Side-chain mutations in a nanobody designed against a bacterial ASCH domain-containing protein

Target sequence: MRDVYPKRKGDGSLFIPLRTEFFDQFRAGTKREEFRPYGPRWNERTCKPGRKVTLSRGYSRDRLKGKVAGFRVDENPIALPGWLECYGEGGKAACIEIEL

Starting nanobody (VHH) sequence: QVQLVESGGGLVQAGGSLRLSCAASGSVSRVLEYGWYRQAPGKERELVAAIMARDGSTYYADSVKGRFTISRDNAKNTVYLQMNSLKPEDTAVYYCAAGYDMGYFDYWGQGTQVTVSS

Predicted starting complex, target first:
């Protein structure tokens, strides 16, 4: 299999699928940062301030549109909301601030 | 670094059932999500179902809701797709996939053919 990523029809925005609870928190305004494994997909080049962002409620068609407002790396992300549950111990987090 | 081997495909009559299996090996402790995709001839590959490895939460495409069930046996590192009430439009090669990052799949199996005859 040559494809290492799921095919998606994109609009050039940074596409971020979210667990339902985190999507709902963005919609409600109580969450402003998404946390992803720092690396080739999530880094300073892919998450530049001003880049358009599309958030999805899981794999559904429900979408929120926004932009990258900021980016930082957390070297020890275990305390970040949801990090341990999703990714376990180890690694660094790309902390992507998103403005809707 | 993750190997995925599908089995359980075959020929089945419409209305029948099949259970696909996907045995995962290698660096499986870091896998965040498993998925089943399918690709019919001349069509783009589509996500059918997905399951989060740590908490078991699931996703289903609308076309299979109520008919297909994804599940996982943690002890065996095996992911299943139970397919009931099969229709000719379910005919496709079914691929198991795994990823370290939600919404993105980095590893793929070779695929298993499912053919549903009328």
């Amino acid at each position: 299999m040559r494809d290492v990523y799921p095919k998606r029809k994109g609009d050039g925005s940074l596409f971020i699928p979210l667990r339902t609870e985190f999507f709902d928190q963005f919609r409600a305004g109580t969450k402003r940062e998404e946390f992803r494994p720092y690396g080739p997909r999530w880094n300073e080049r892919t998450c530049k301030p001003g880049r358009k962002v599309t958030l999805s409620r899981g794999y559904s068609r429900d979408r929120l549109k926004g932009k990258v407002a900021g980016f930082r790396v957390d070297e020890n992300p275990i305390a970040l909301p949801g990090w341990l549950e999703c990714y376990g111990e180890g690694g660094k987090a790309a902390c992507i601030e998103i403005e809707l | 670094q993750v190997q995925l081997v599908e089995s359980g495909g075959g020929l089945v009559q419409a209305g029948g059932s099949l259970r696909l299996s996907c045995a995962a090996s290698g660096s499986v402790s870091r896998v965040l999500e498993y998925g089943w995709y399918r690709q019919a001839p001349g069509k783009e590959r589509e996500l059918v179902a997905a399951i989060m490895a740590r908490d078991g939460s699931t996703y289903y495409a609308d076309s299979v809701k109520g008919r297909f069930t994804i599940s996982r046996d943690n002890a065996k590192n095996t992911v299943y797709l139970q397919m009931n009430s099969l229709k000719p439009e379910d005919t496709a090669v079914y691929y198991c996939a795994a990823g370290y990052d939600m919404g993105y799949f980095d590893y793929w199996g070779q695929g298993t053919q499912v053919t549903v005859s009328s």

The site combines a helical stretch of the target (Leu84 to Tyr87), strand residues (Phe15, Pro17, Leu18, Arg36, Pro37) and loops bearing Arg19, Arg41, Trp42 and Tyr59, along with the N-terminus. Residues are numbered sequentially along each chain, not by an antibody scheme, and both chains have a Tyr59. All structures and changes in binding are computational predictions, unconfirmed by measurement. Every mutation is in the binder, and each candidate is compared with the parent sequence, the best design up to that point.

(1) L32F, in CDR1, is predicted to strengthen binding. Like the leucine, Phe32 rests against target Cys86 and Tyr87, and its broad, flat ring probably covers this helical patch more fully. Elsewhere, binder Tyr37 reaches target Tyr5, binder Met102 reaches target Tyr59, and binder Asp101 trades its hydrogen bond to target Tyr87 for a packing contact. This candidate becomes the parent sequence.

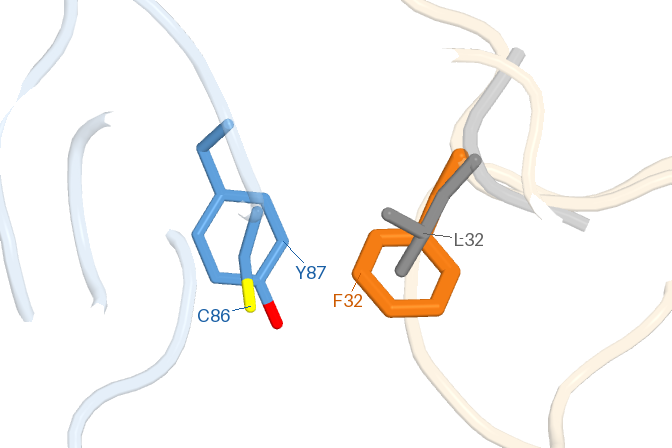
L32F beside target Cys86 and Tyr87, with the old side chain in gray, the new one in orange and target residues in blue. The close-ups each come from a single predicted structure, whose polar contacts are dashed; only those that persist from model to model count as bonds in the text.

(2) F32L+Y100F is predicted to weaken binding. The restored Leu32 only grazes target Arg19 and Cys86, and the packing that binder Tyr37 and Asp101 had gained disappears, although binder Trp108 picks up target Val4. In CDR3, Tyr100 skims target Pro37 and Tyr87, and Phe100 skims only Tyr87. Losing the ring at position 32 is a plausible cause, given candidate 1, but the missing hydroxyl at position 100 may contribute. Neither mutation is kept.

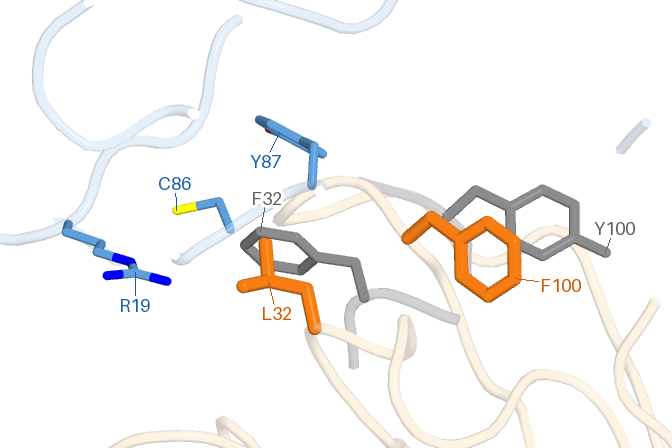
F32L+Y100F with target Arg19, Cys86 and Tyr87.

(3) With F32W, predicted binding weakens. Trp32 meets the same target residues as Phe32, Cys86 and Tyr87, while binder Asp101 returns from packing against Tyr87 to hydrogen bonding with it. These contacts do not clearly explain the loss; the bulkier indole may simply fit the patch less well. Phe32 stays.

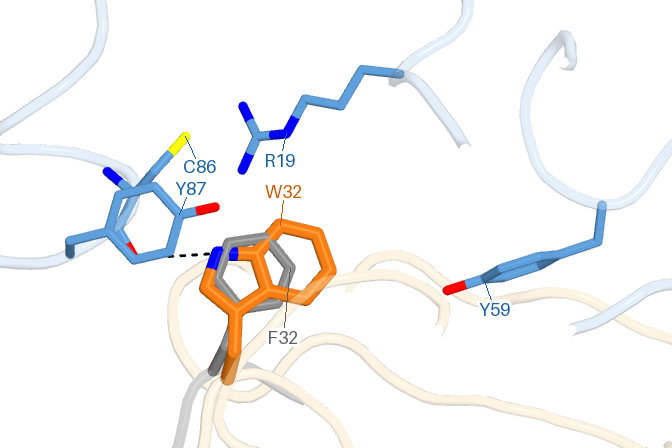
F32W among target Arg19, Tyr59, Cys86 and Tyr87.

(4) E33H+R54Y is predicted to weaken binding greatly. In the parent sequence, Glu33 of CDR1 lies against target Tyr59 and hydrogen bonds to it. Arg54 of CDR2 donates hydrogen bonds to the backbone of target Leu84 and Glu85 and runs alongside Cys86 and Tyr87. The mutant cannot be placed reliably on the target, so its contacts are unknown. Two flexible, charged side chains give way to rigid rings, and either exchange could be responsible. Both are discarded.

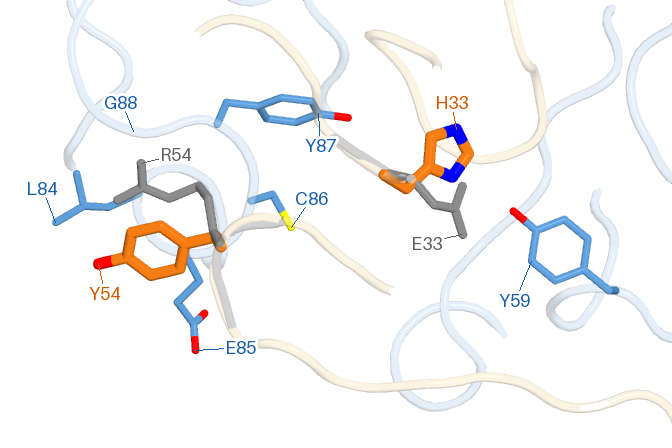
E33H+R54Y laid onto the parent pose, with target Tyr59 and Leu84 to Gly88.

(5) F32Y+F105W is predicted to strengthen binding. Tyr32 keeps a six-membered ring against target Cys86 and Tyr87, with no hydrogen bond evident for its hydroxyl. In CDR3, Phe105 only brushes target Tyr59, whereas the larger Trp105 also brushes Val4 and Tyr5. The contacts change too little to explain the gain, which cannot be assigned to either mutation alone. Both are carried forward in the new parent sequence.

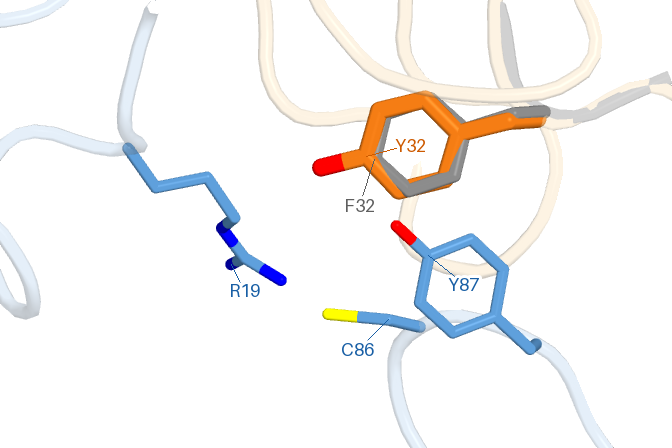
F32Y next to target Arg19, Cys86 and Tyr87.

(6) S57G leaves predicted binding essentially unchanged. Ser57 of CDR2 has only a glancing contact with target Arg19, and Gly57 has no persistent contact at all. The serine side chain therefore seems to contribute little at this edge of the interface. The parent sequence is retained.

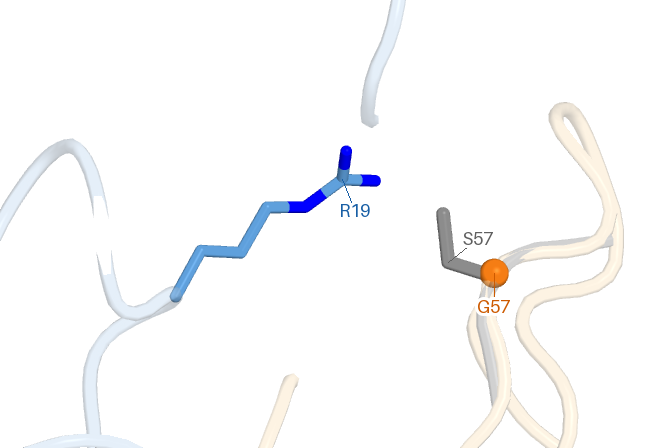
S57G near target Arg19.

(7) G103N is predicted to weaken binding severely. Gly103 of CDR3 hydrogen bonds to target Tyr59 through its own backbone, and the asparagine variant yields no dependable model of the complex. Glycine allows close approach and backbone angles unfavorable to other residues, so a side chain here may crowd the target or distort the loop. Gly103 is kept.

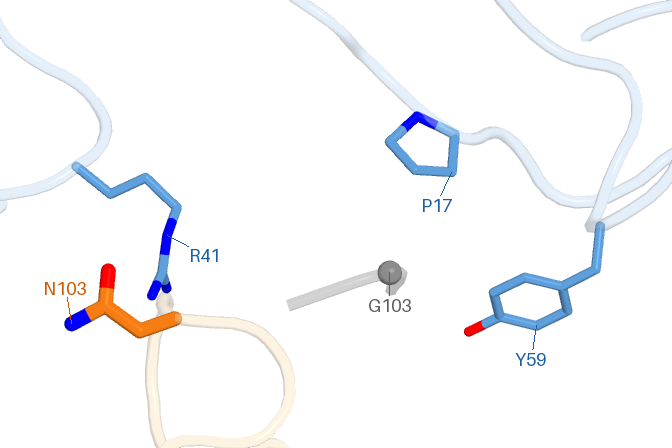
G103N laid onto the parent pose, with target Pro17, Arg41 and Tyr59.

(8) For D106Q, the prediction is much weaker binding. Asp106 of CDR3 forms a salt bridge with target Arg41, and with Gln106 the position of the nanobody becomes uncertain. Glutamine can still hydrogen bond, but it is longer and uncharged, which suggests that this arginine needs a well-placed carboxylate. The mutation is dropped.

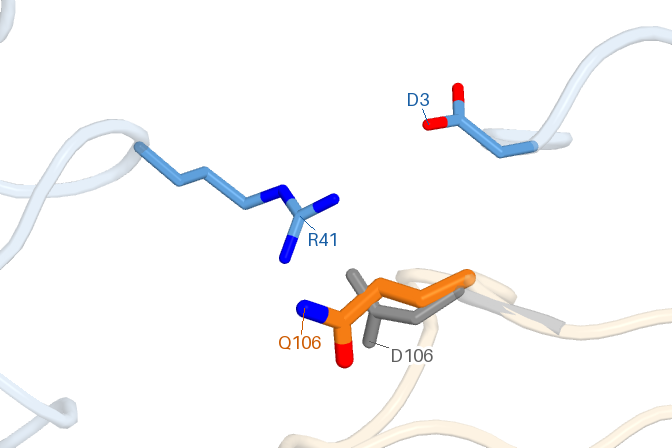
D106Q laid onto the parent pose, with target Asp3 and Arg41.

(9) Y32H+Y59H is predicted to weaken binding substantially. His32 remains against target Cys86 and Tyr87 and adds a hydrogen bond to the Cys86 backbone. In CDR2, His59 leans on target Tyr59 as the tyrosine did. Binder Trp105 settles against that same residue, while binder Asp101 loses its packing with target Arg36. The largely preserved contacts do not account for so large a loss, though smaller, more polar rings may bury less nonpolar surface at either position. Both tyrosines stay.

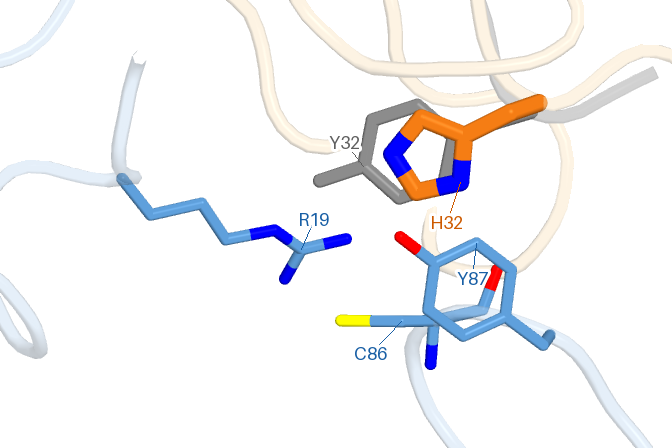
Y32H beside target Arg19, Cys86 and Tyr87.

(10) R54G sharply weakens predicted binding. In the current parent sequence, binder Arg54 hydrogen bonds to the backbone of target Leu84 and extends along Cys86, Tyr87 and Gly88. Gly54 makes no lasting contact. Arginine probably suits this spot because its long stem covers the end of the helix while its guanidinium reaches an exposed carbonyl. Arg54 is retained.

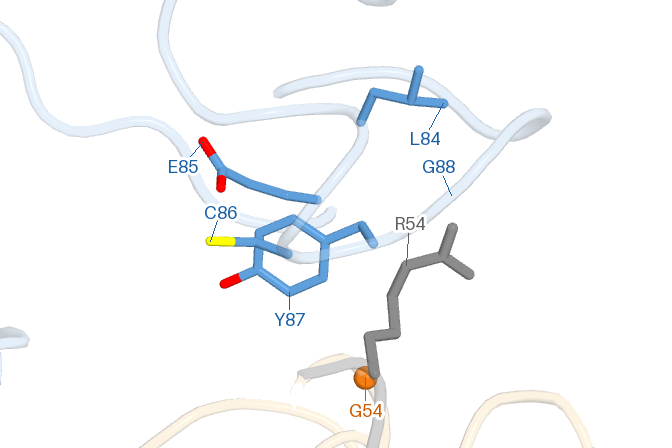
R54G with target Leu84 to Gly88.

(11) E33M+M52Q is predicted to weaken binding markedly. Met33 still touches target Tyr59 but lacks the hydrogen bond made by Glu33. In CDR2, Met52 lies against target Arg19 and Cys86, whereas the polar Gln52 only skims these and Glu85. Binder Arg54 also loses target Tyr87, and the backbones of binder Met102 and Gly103 lose their hydrogen bonds to target Arg36 and Tyr59, respectively. The disturbance thus reaches CDR3, but the share of each mutation is unresolved. Neither is adopted.

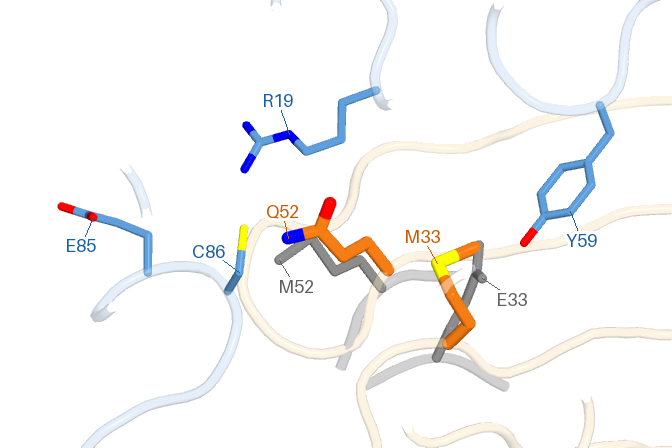
E33M+M52Q among target Arg19, Tyr59, Glu85 and Cys86.

(12) Y104W is predicted to weaken binding. Tyr104 of CDR3 nestles against target Pro17, Arg41 and Trp42 and hydrogen bonds to the backbone of Phe15. Trp104 keeps Arg41 and reaches Val4, but gives up the other contacts. Tyrosine appears to have the right shape to occupy this space while presenting a hydroxyl to the strand, and it is kept.

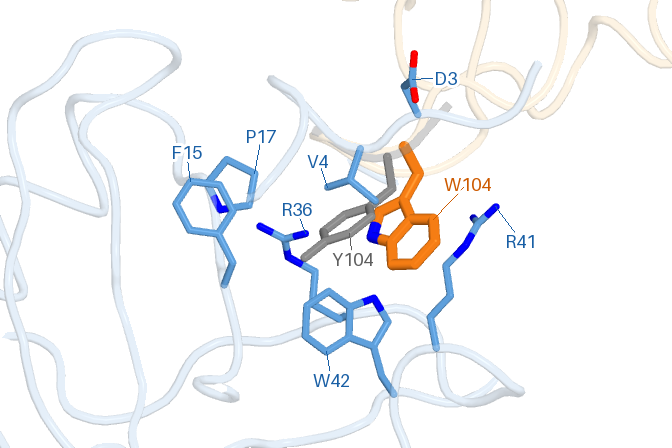
Y104W with target Asp3, Val4, Phe15, Pro17, Arg36, Arg41 and Trp42.

(13) Much weaker binding is predicted for Y32L+M52Q. Leu32 holds target Cys86 but not Tyr87, and Gln52 retains none of the steady contact that methionine had with target Arg19 and Cys86. Binder Arg54 loses Tyr87 and its hydrogen bond to Leu84, touching Glu85 instead. Binder Asp101 regains a hydrogen bond to target Tyr87 but no longer packs against Arg36. Together the mutations seem to loosen the hold on the helix, although M52Q is never tested alone. The parent sequence stands.

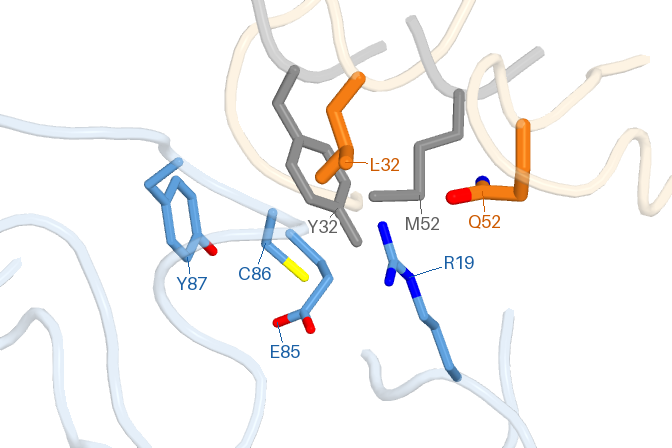
Y32L+M52Q with target Arg19, Glu85, Cys86 and Tyr87.

(14) Y104D is predicted to weaken binding greatly, and the nanobody shifts on the target. Asp104 abandons the tyrosine's contacts with target Phe15 and Pro17. It instead forms a salt bridge with Arg36, touches Pro37 and hydrogen bonds to Arg41, Trp42 and Tyr87, much the same partners that binder Asp101 has in the parent sequence. Binder Arg30 engages the target helix, but binder Tyr32 leaves it and framework Leu47 leaves target Tyr59. The new polar contacts apparently cannot make up for the lost ring and the displaced pose. Tyr104 remains.

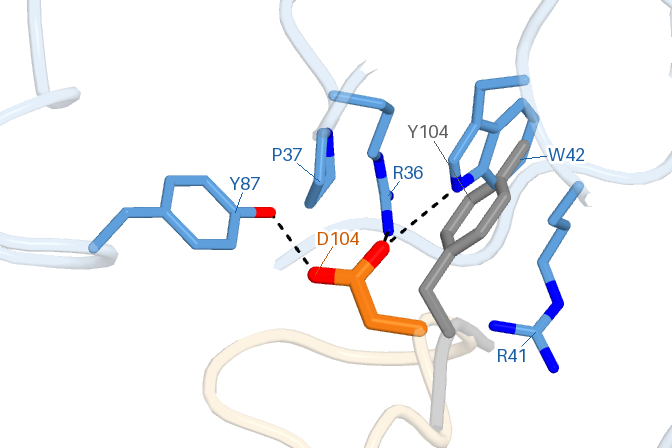
Y104D with target Arg36, Pro37, Arg41, Trp42 and Tyr87, the parent laid onto the new pose.

(15) With M52I+G103Y, predicted binding falls steeply. No trustworthy pose emerges, so the fate of the Met52 contacts with target Arg19 and Cys86, and of the Gly103 hydrogen bond to target Tyr59, is unknown. A bulky ring at position 103 could suffice, since asparagine alone is poorly tolerated there, but the branched isoleucine may also fit badly. Neither mutation is kept.

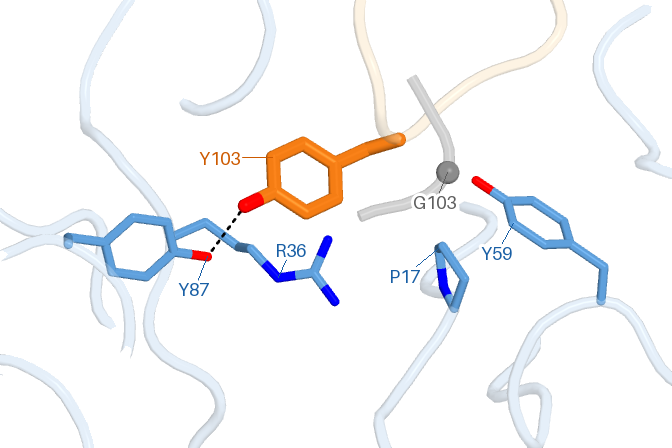
G103Y with target Pro17, Arg36, Tyr59 and Tyr87.

(16) R54F is predicted to weaken binding strongly, with a change of pose. Phe54 cannot donate the hydrogen bond to target Leu84, and it leaves the helix to lie against Arg19. Binder Asp55 loses its salt bridge to that arginine, and binder Asp101 its packing with target Arg36. Binder Leu47 moves from target Tyr59 to Tyr5, which binder Glu33 now hydrogen bonds, and binder Arg30 meets target Tyr87. Taken with R54G, this suggests that bulk alone cannot replace the arginine's reach and polar tip. Arg54 stays.

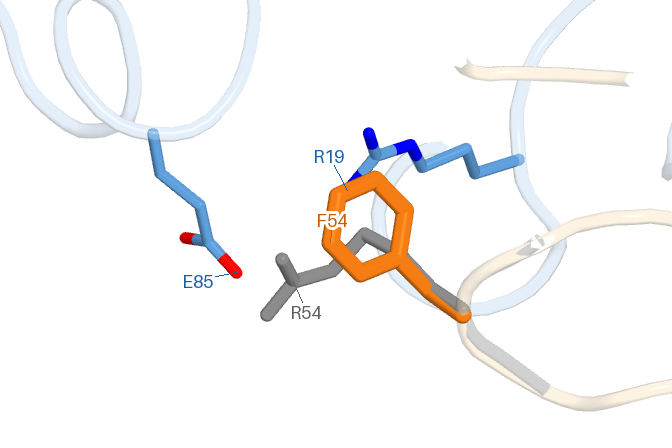
R54F with target Arg19 and Glu85, the parent laid onto the new pose.

The best design is candidate 5, which differs from the start by L32Y+F105W. It is predicted to bind far more strongly than the starting nanobody, and its interface is modelled with moderate confidence.

Final sequence: QVQLVESGGGLVQAGGSLRLSCAASGSVSRVYEYGWYRQAPGKERELVAAIMARDGSTYYADSVKGRFTISRDNAKNTVYLQMNSLKPEDTAVYYCAAGYDMGYWDYWGQGTQVTVSS

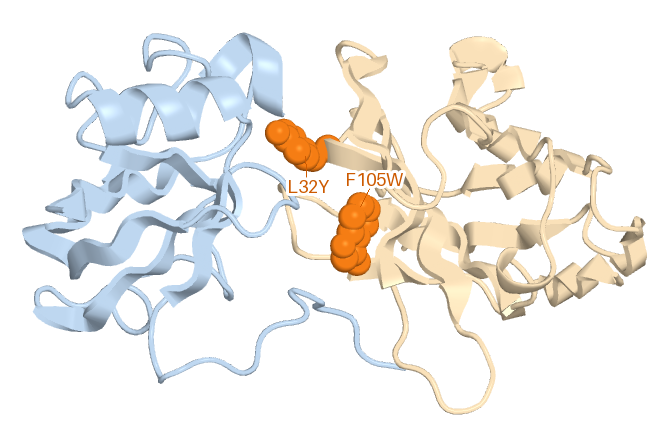
The final complex, with the target in pale blue, the binder in pale orange and the side chains that differ from the start as orange spheres.

At the target helix, the predictions favor a six-membered aromatic ring at binder position 32 against Cys86 and Tyr87, and an arginine at 54 that reaches the Leu84 backbone. In CDR3 they favor glycine at 103 beside target Tyr59, tyrosine at 104 between Pro17, Arg41 and Trp42, and aspartate at 106 paired with Arg41. Binder Asp55, Asp101 and Met102 also carry the modelled interface, with the aspartates pairing with target arginines, but none is varied. Support for binder Glu33, Met52, Tyr59 and Trp105 comes only from paired mutations, and Ser57 appears dispensable.

The predictions argue against leucine or tryptophan at 32, glycine or phenylalanine at 54, a side chain at 103, tryptophan or aspartate at 104, and neutral glutamine at 106. They favor fit over sheer size, and an added hydrogen bond or salt bridge is not expected to help when it costs the existing packing.